# Fitting a minibinder to the toxin YhaV

A protein surface that combines an exposed β-strand edge with helices poses a double chemical problem: the strand needs backbone hydrogen bonds, while the surrounding side chains need partners of suitable shape and polarity. Here that surface belongs to the toxin YhaV from Roseobacteraceae, and the binder has 64 residues.

Target sequence: MTHPAINEQILKLIEATLKAKARGTIDTDPNAKLLSGLSQLMFTDVPGNPAAKKYRQGKTLGSGRKHWFRAKFGRNRFRLFYRYSSTHKTIIYAWVNDSNTLSTYSSKKDAYAVFKGMLDDGNPSDDWDDLMNTCALSGVDSTSEITRRIEQALTDQE

Starting binder: MLVIKYPGPVDPATYKRVEKAVRYLKKRGYSDEDIVRLASKIADPEGPTQASEFYLRQLIRKIR

Every complex described here is a computer model, and every binding outcome is a prediction, not a measurement.

Initially, the binder's first strand pairs with the target around Ile91 and Tyr93, while its third helix lies across target helices. Each step alters the working design, the best so far, and is compared with it.

## The strand and the helices around it

What happens with leucine in place of the binder's Tyr6 and asparagine in place of its Asp44? The pair is predicted to be damaging. Tyr6 ordinarily rests against target Pro47, Pro50 and Ile91 and shares a backbone hydrogen bond with Lys89, which Asp44 only grazes. The variant cannot be placed reliably. Losing the ring is a plausible cause, but neither substitution is tested alone.

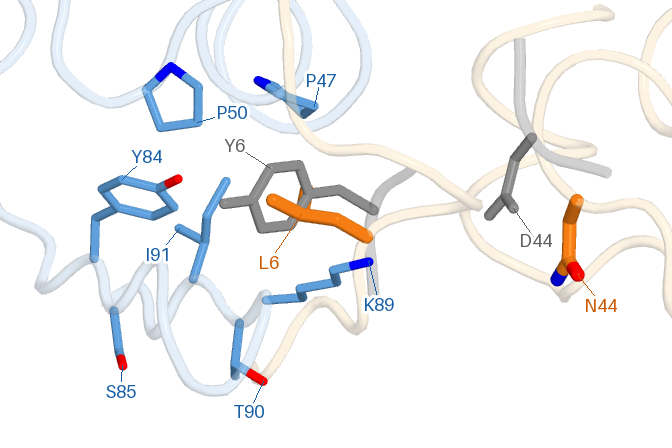
Leucine replaces Tyr6, alongside asparagine for Asp44, near target Pro47, Pro50 and Lys89, with old side chains gray, new ones orange and target residues blue. Here and below, any dashes link polar atoms that lie close in one sampled model; the description keeps to bonds found in a majority of the models.

How does methionine fare in place of Gln58, on the binder's third helix? It is predicted to strengthen binding greatly and enters the working design. Glutamine hardly reaches target Glu151 and Leu154, whereas methionine settles against both and Thr155. Binder Arg61 also gains a hydrogen bond to target Gln157. A flexible, nonpolar chain probably covers this patch better than an amide.

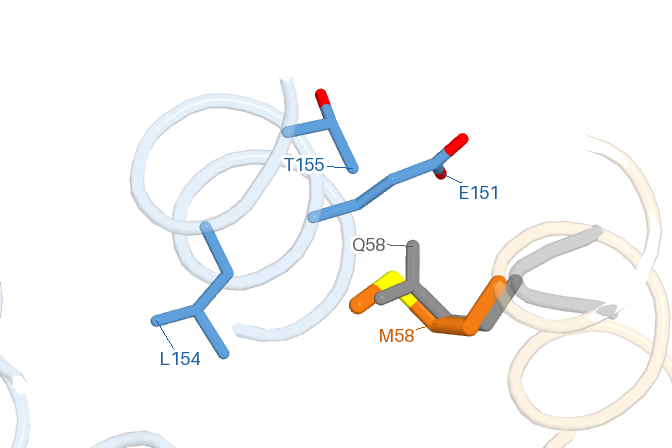
Methionine replaces Gln58 beside target Glu151, Leu154 and Thr155.

Is there room on the binder's strand for phenylalanine in place of Leu2? It is predicted to be tolerated, with no real gain, so leucine stays. The ring keeps leucine's contacts, including target Met42, Ile146 and the backbone bond to Tyr93, and adds Ile10 and Phe43. Meanwhile binder Val3 trades target Met132 for Ile92. Either hydrophobic side chain appears adequate.

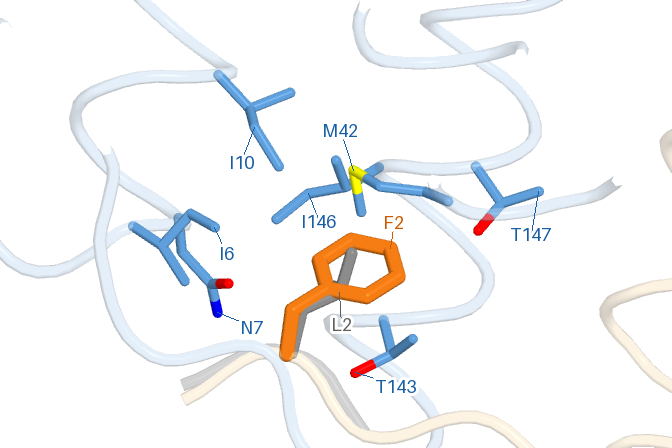
Phenylalanine replaces Leu2 among target Ile10, Met42 and Ile146.

What about phenylalanine in place of Arg37, in the binder's second helix? The calculation strongly disfavors it. Arginine has no lasting contact with the target, yet the variant yields no dependable complex. The contacts offer no explanation, though the binder's own fold might be affected.

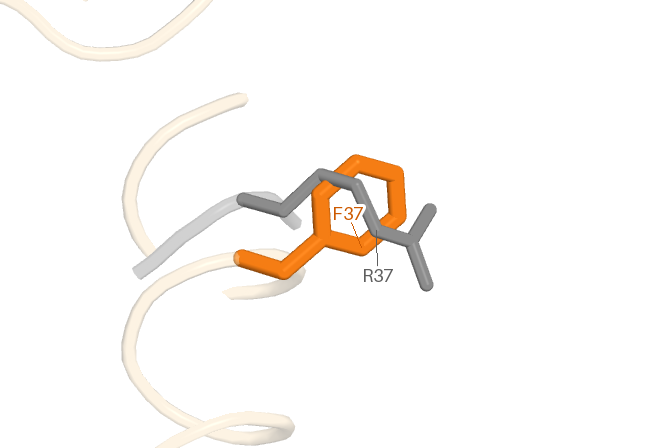
Phenylalanine replaces Arg37, with no target residue close enough to draw.

Can the binder's third helix take serine in place of Phe54? This is predicted to be severely damaging. The ring spans target Ser39, Phe43, Thr147, Ile150 and Glu151, and with serine the binding arrangement becomes uncertain. A small hydroxyl side chain presumably cannot fill this partly hydrophobic space between helices.

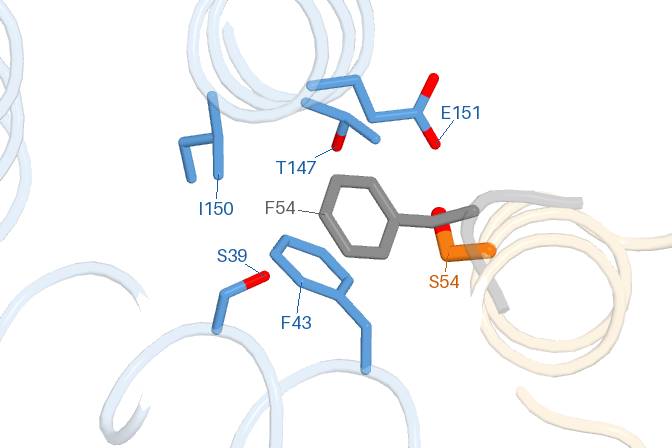
Serine replaces Phe54 near target Phe43, Thr147 and Ile150.

## The binder's N-terminus and helical surfaces

Does glutamine suit the start of the binder, in place of Met1? It underperforms in silico. Glutamine retains methionine's contacts with target Ile92, Leu131 and Cys135 but loses Ala94 and Thr134, while binder Met58 slips off target Leu154. A long polar side chain may sit poorly among these mostly nonpolar neighbors.

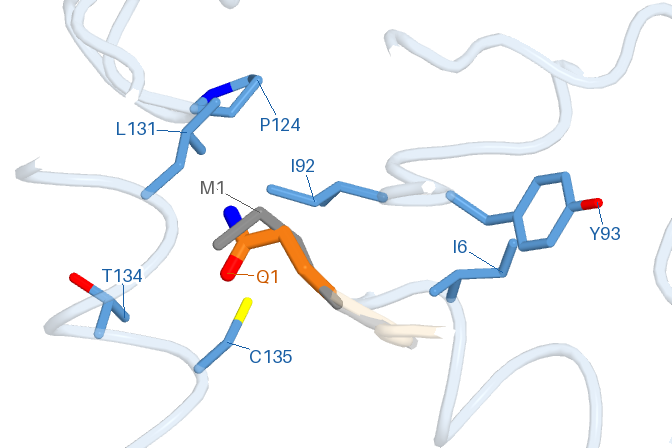
Glutamine replaces Met1 near target Ile92, Leu131 and Cys135.

What follows from histidine in place of Tyr15, in the binder's first helix? It is predicted to weaken binding sharply. Tyrosine lies against target Thr44 and Gly48 and hydrogen-bonds to the Thr44 backbone. Histidine holds no steady contact, and binder Val3 loses target Met132. The smaller, more polar ring seems unable to cover this spot.

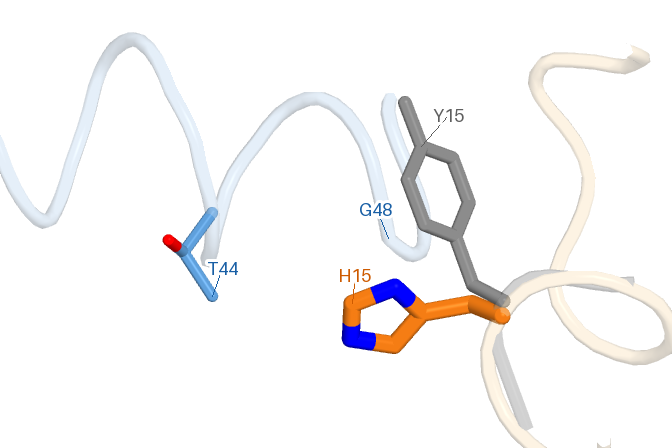
Histidine replaces Tyr15 near target Thr44 and Gly48, with the old binder overlaid on the new pose.

Could lysine serve in place of the binder's Met58, given the acidic target Glu151 nearby? It is predicted to be harmful. Lysine hydrogen-bonds to target Gln40 instead, giving up methionine's contacts with Glu151, Leu154 and Thr155, and binder Arg61 loses its bond to target Gln157. As with glutamine, a polar tip appears less suitable than nonpolar coverage.

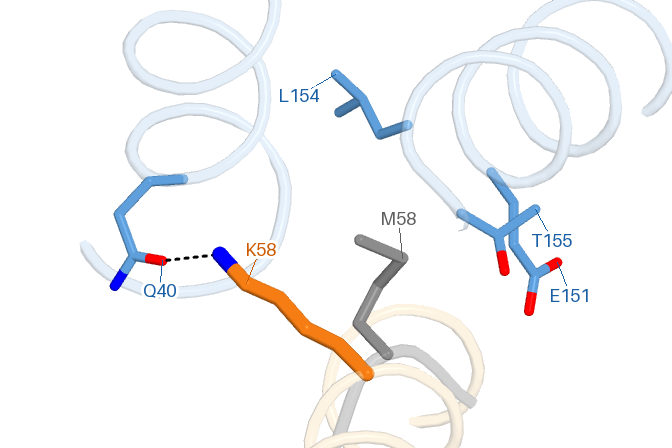
Lysine replaces Met58 near target Gln40, Glu151 and Leu154.

Does aspartate in place of Glu33 matter in the binder's second helix? It is predicted to be harmless but no improvement, so glutamate remains. Neither acid engages the target consistently, and the substitution preserves the charge.

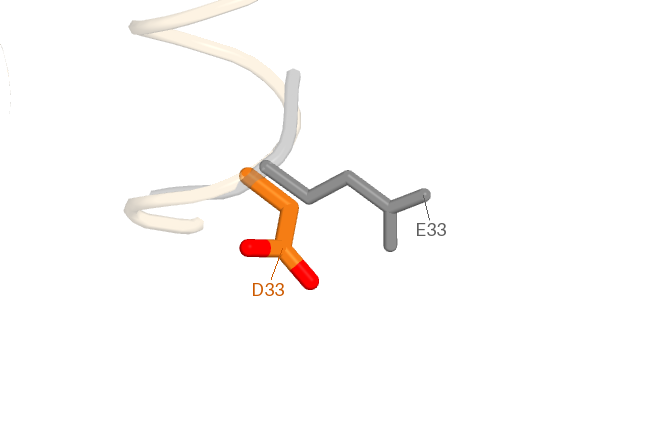
Aspartate replaces Glu33, with no target residue close enough to draw.

How does tyrosine do in place of the binder's Met1? It is disfavored by the calculation. The ring keeps methionine's contacts, reaches target Pro124 and hydrogen-bonds to Asn123. Elsewhere, however, binder Tyr15 loses target Gly48 and binder Arg61 loses its bond to Gln157. Local gains may come at the expense of the overall fit.

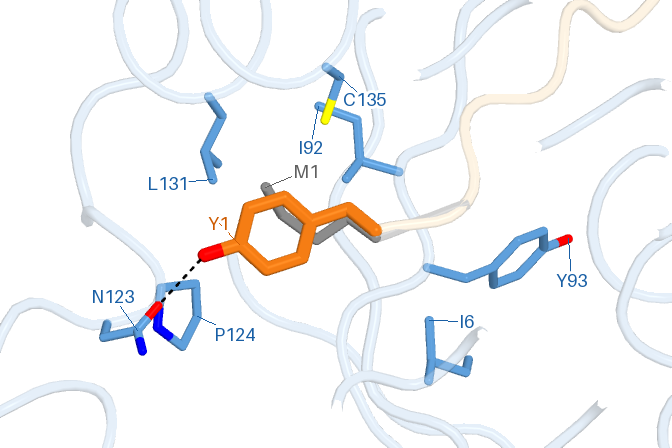
Tyrosine replaces Met1 near target Asn123, Pro124 and Leu131.

## The surface around target Thr44 and Gly48

What if the binder carries threonine in place of Val10 and arginine in place of Tyr15? Together they are predicted to be very harmful. Threonine touches target Gly48 but lacks valine's backbone hydrogen bond to it, and arginine merely brushes Thr44 where tyrosine lay firmly. Binder Tyr55 and Met58 also lose target Thr44 and Leu154, respectively. The blame cannot be divided between the substitutions.

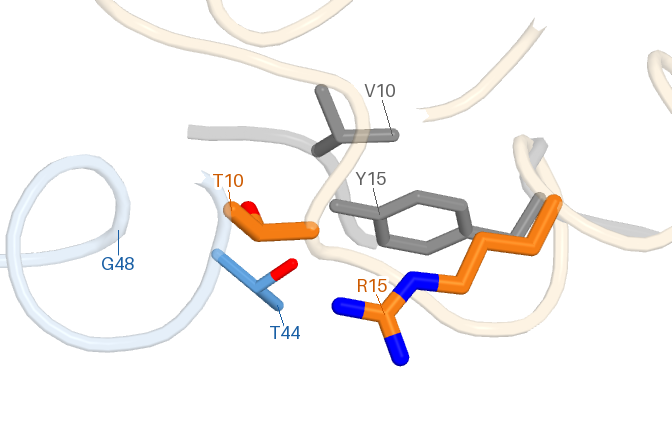
Arginine replaces Tyr15 and threonine replaces Val10 near target Thr44 and Gly48, with the old binder overlaid on the new pose.

And phenylalanine in place of the binder's Tyr15? It outperforms tyrosine in silico and joins the working design. The ring still meets target Thr44 and Gly48, although the hydrogen bond disappears with the hydroxyl. Read alongside histidine, this suggests that a nonpolar ring matters more than that bond, which may not repay the cost of stripping water from the hydroxyl.

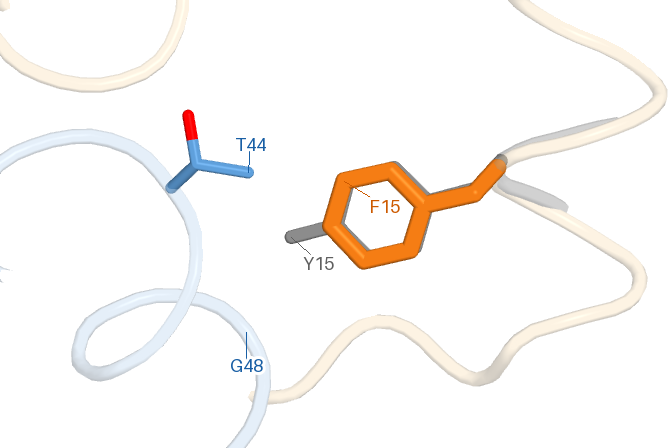
Phenylalanine replaces Tyr15 beside target Thr44 and Gly48.

## The two ends of the binder

What comes of serine in place of the binder's Met1, with phenylalanine in place of its Ala43? The combination is predicted to be advantageous, and both are carried forward. Serine only skims target Ile92, Leu131, Cys135 and their neighbors, where methionine sat closely. Binder position 43, in the second helix, makes no stable target contact before or after, and binder Phe15 loses target Gly48. The contacts do not explain the gain, and neither substitution can claim it alone.

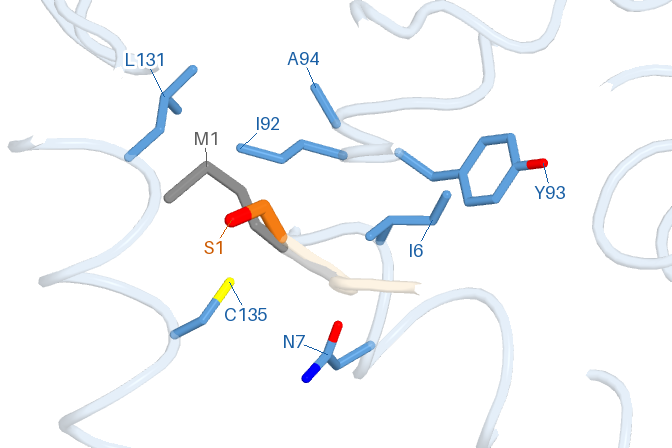
Serine replaces Met1 near target Ile92, Leu131 and Cys135.

Does tryptophan in place of the binder's Ser1 change the picture? It is predicted to weaken binding. Where serine touches lightly, the large ring presses against target Ile92, Asn123, Pro124, Leu131 and Cys135. As with tyrosine, more contact at this terminus does not yield a better design.

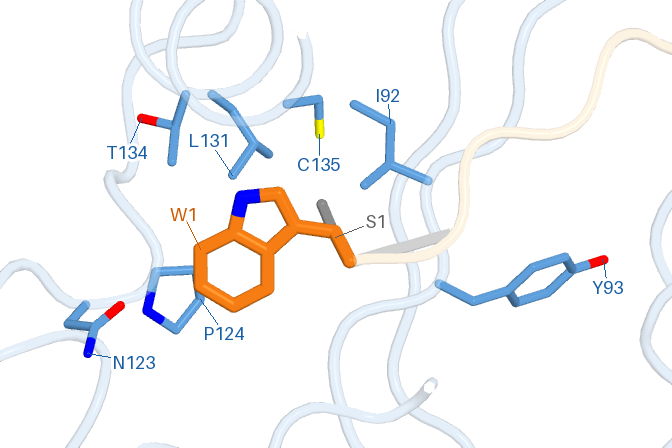
Tryptophan replaces Ser1 near target Pro124, Leu131 and Cys135.

How does the binder respond to alanine in place of Leu2 and glutamate in place of Pro7? It underperforms badly in silico. Leucine's contacts with target Met42, Thr143 and Ile146 vanish, along with its backbone bond to Tyr93 and proline's faint touch on Lys89. The binder shifts, and its Ile4 loses target Phe43, Tyr93 and the backbone bond to Ile91. Leucine may anchor the strand pairing, but the loss of proline's rigidity could also contribute.

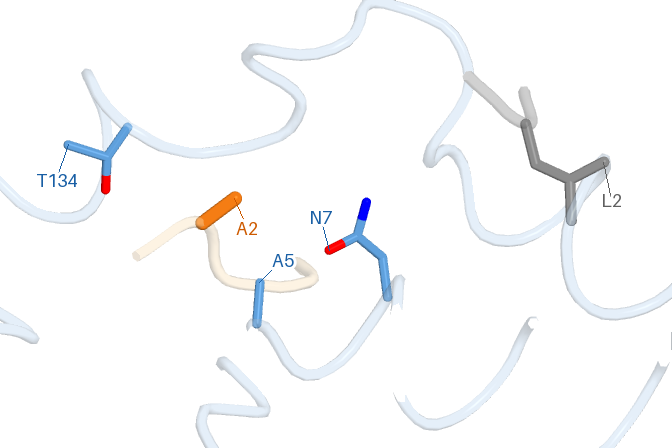
Alanine replaces Leu2, with target Ala5, Asn7 and Thr134 drawn and the old binder overlaid on the new pose.

What does reversing a charge do, with glutamate in place of Arg61 on the binder's third helix? It is predicted to be tolerated without benefit, so arginine stays. The salt bridge to target Glu151 goes, but glutamate keeps the Thr155 contact and hydrogen-bonds to Gln157, which may compensate.

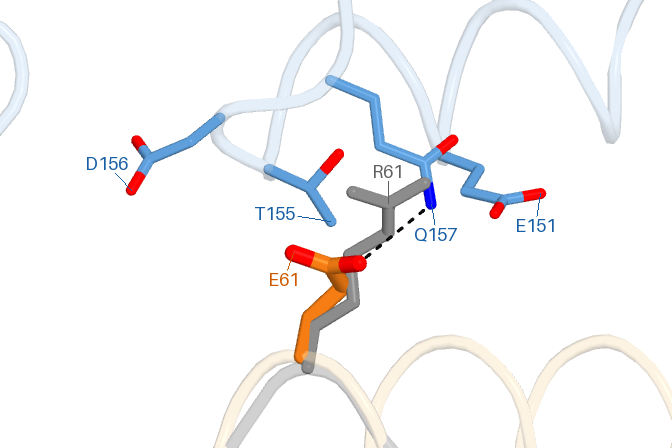
Glutamate replaces Arg61 near target Glu151, Thr155 and Gln157.

## What the target wants from a binder

The best design carries Ser1, Phe15, Phe43 and Met58. It is predicted to bind far better than the starting binder, with a confidently modeled interface.

Final binder: SLVIKYPGPVDPATFKRVEKAVRYLKKRGYSDEDIVRLASKIFDPEGPTQASEFYLRMLIRKIR

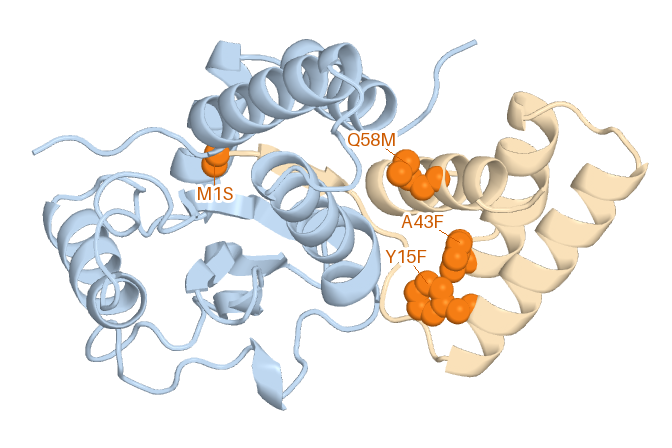
The final complex shows the target in pale blue, the binder in pale orange and the side chains that differ from the start as orange spheres.

The predictions favor a binder strand whose Leu2 and Ile4, followed by Tyr6, make backbone hydrogen bonds to target Tyr93, Ile91 and Lys89, with binder Val10 bonding to target Gly48. Leucine or phenylalanine suits position 2, and the Tyr6 ring seems worth keeping. On the binder's helices, they favor phenylalanine at 54 between target Phe43 and Ile150, methionine at 58 beside target Leu154, and phenylalanine at 15 against target Thr44. Position 61 accepts either charge tested.

The calculations argue against the polar side chains tried at binder positions 15, 54 and 58, against glutamine or bulky rings at position 1, and against phenylalanine at 37. They reward well-placed nonpolar surface around an intact strand pairing more than added side-chain hydrogen bonds or sheer bulk.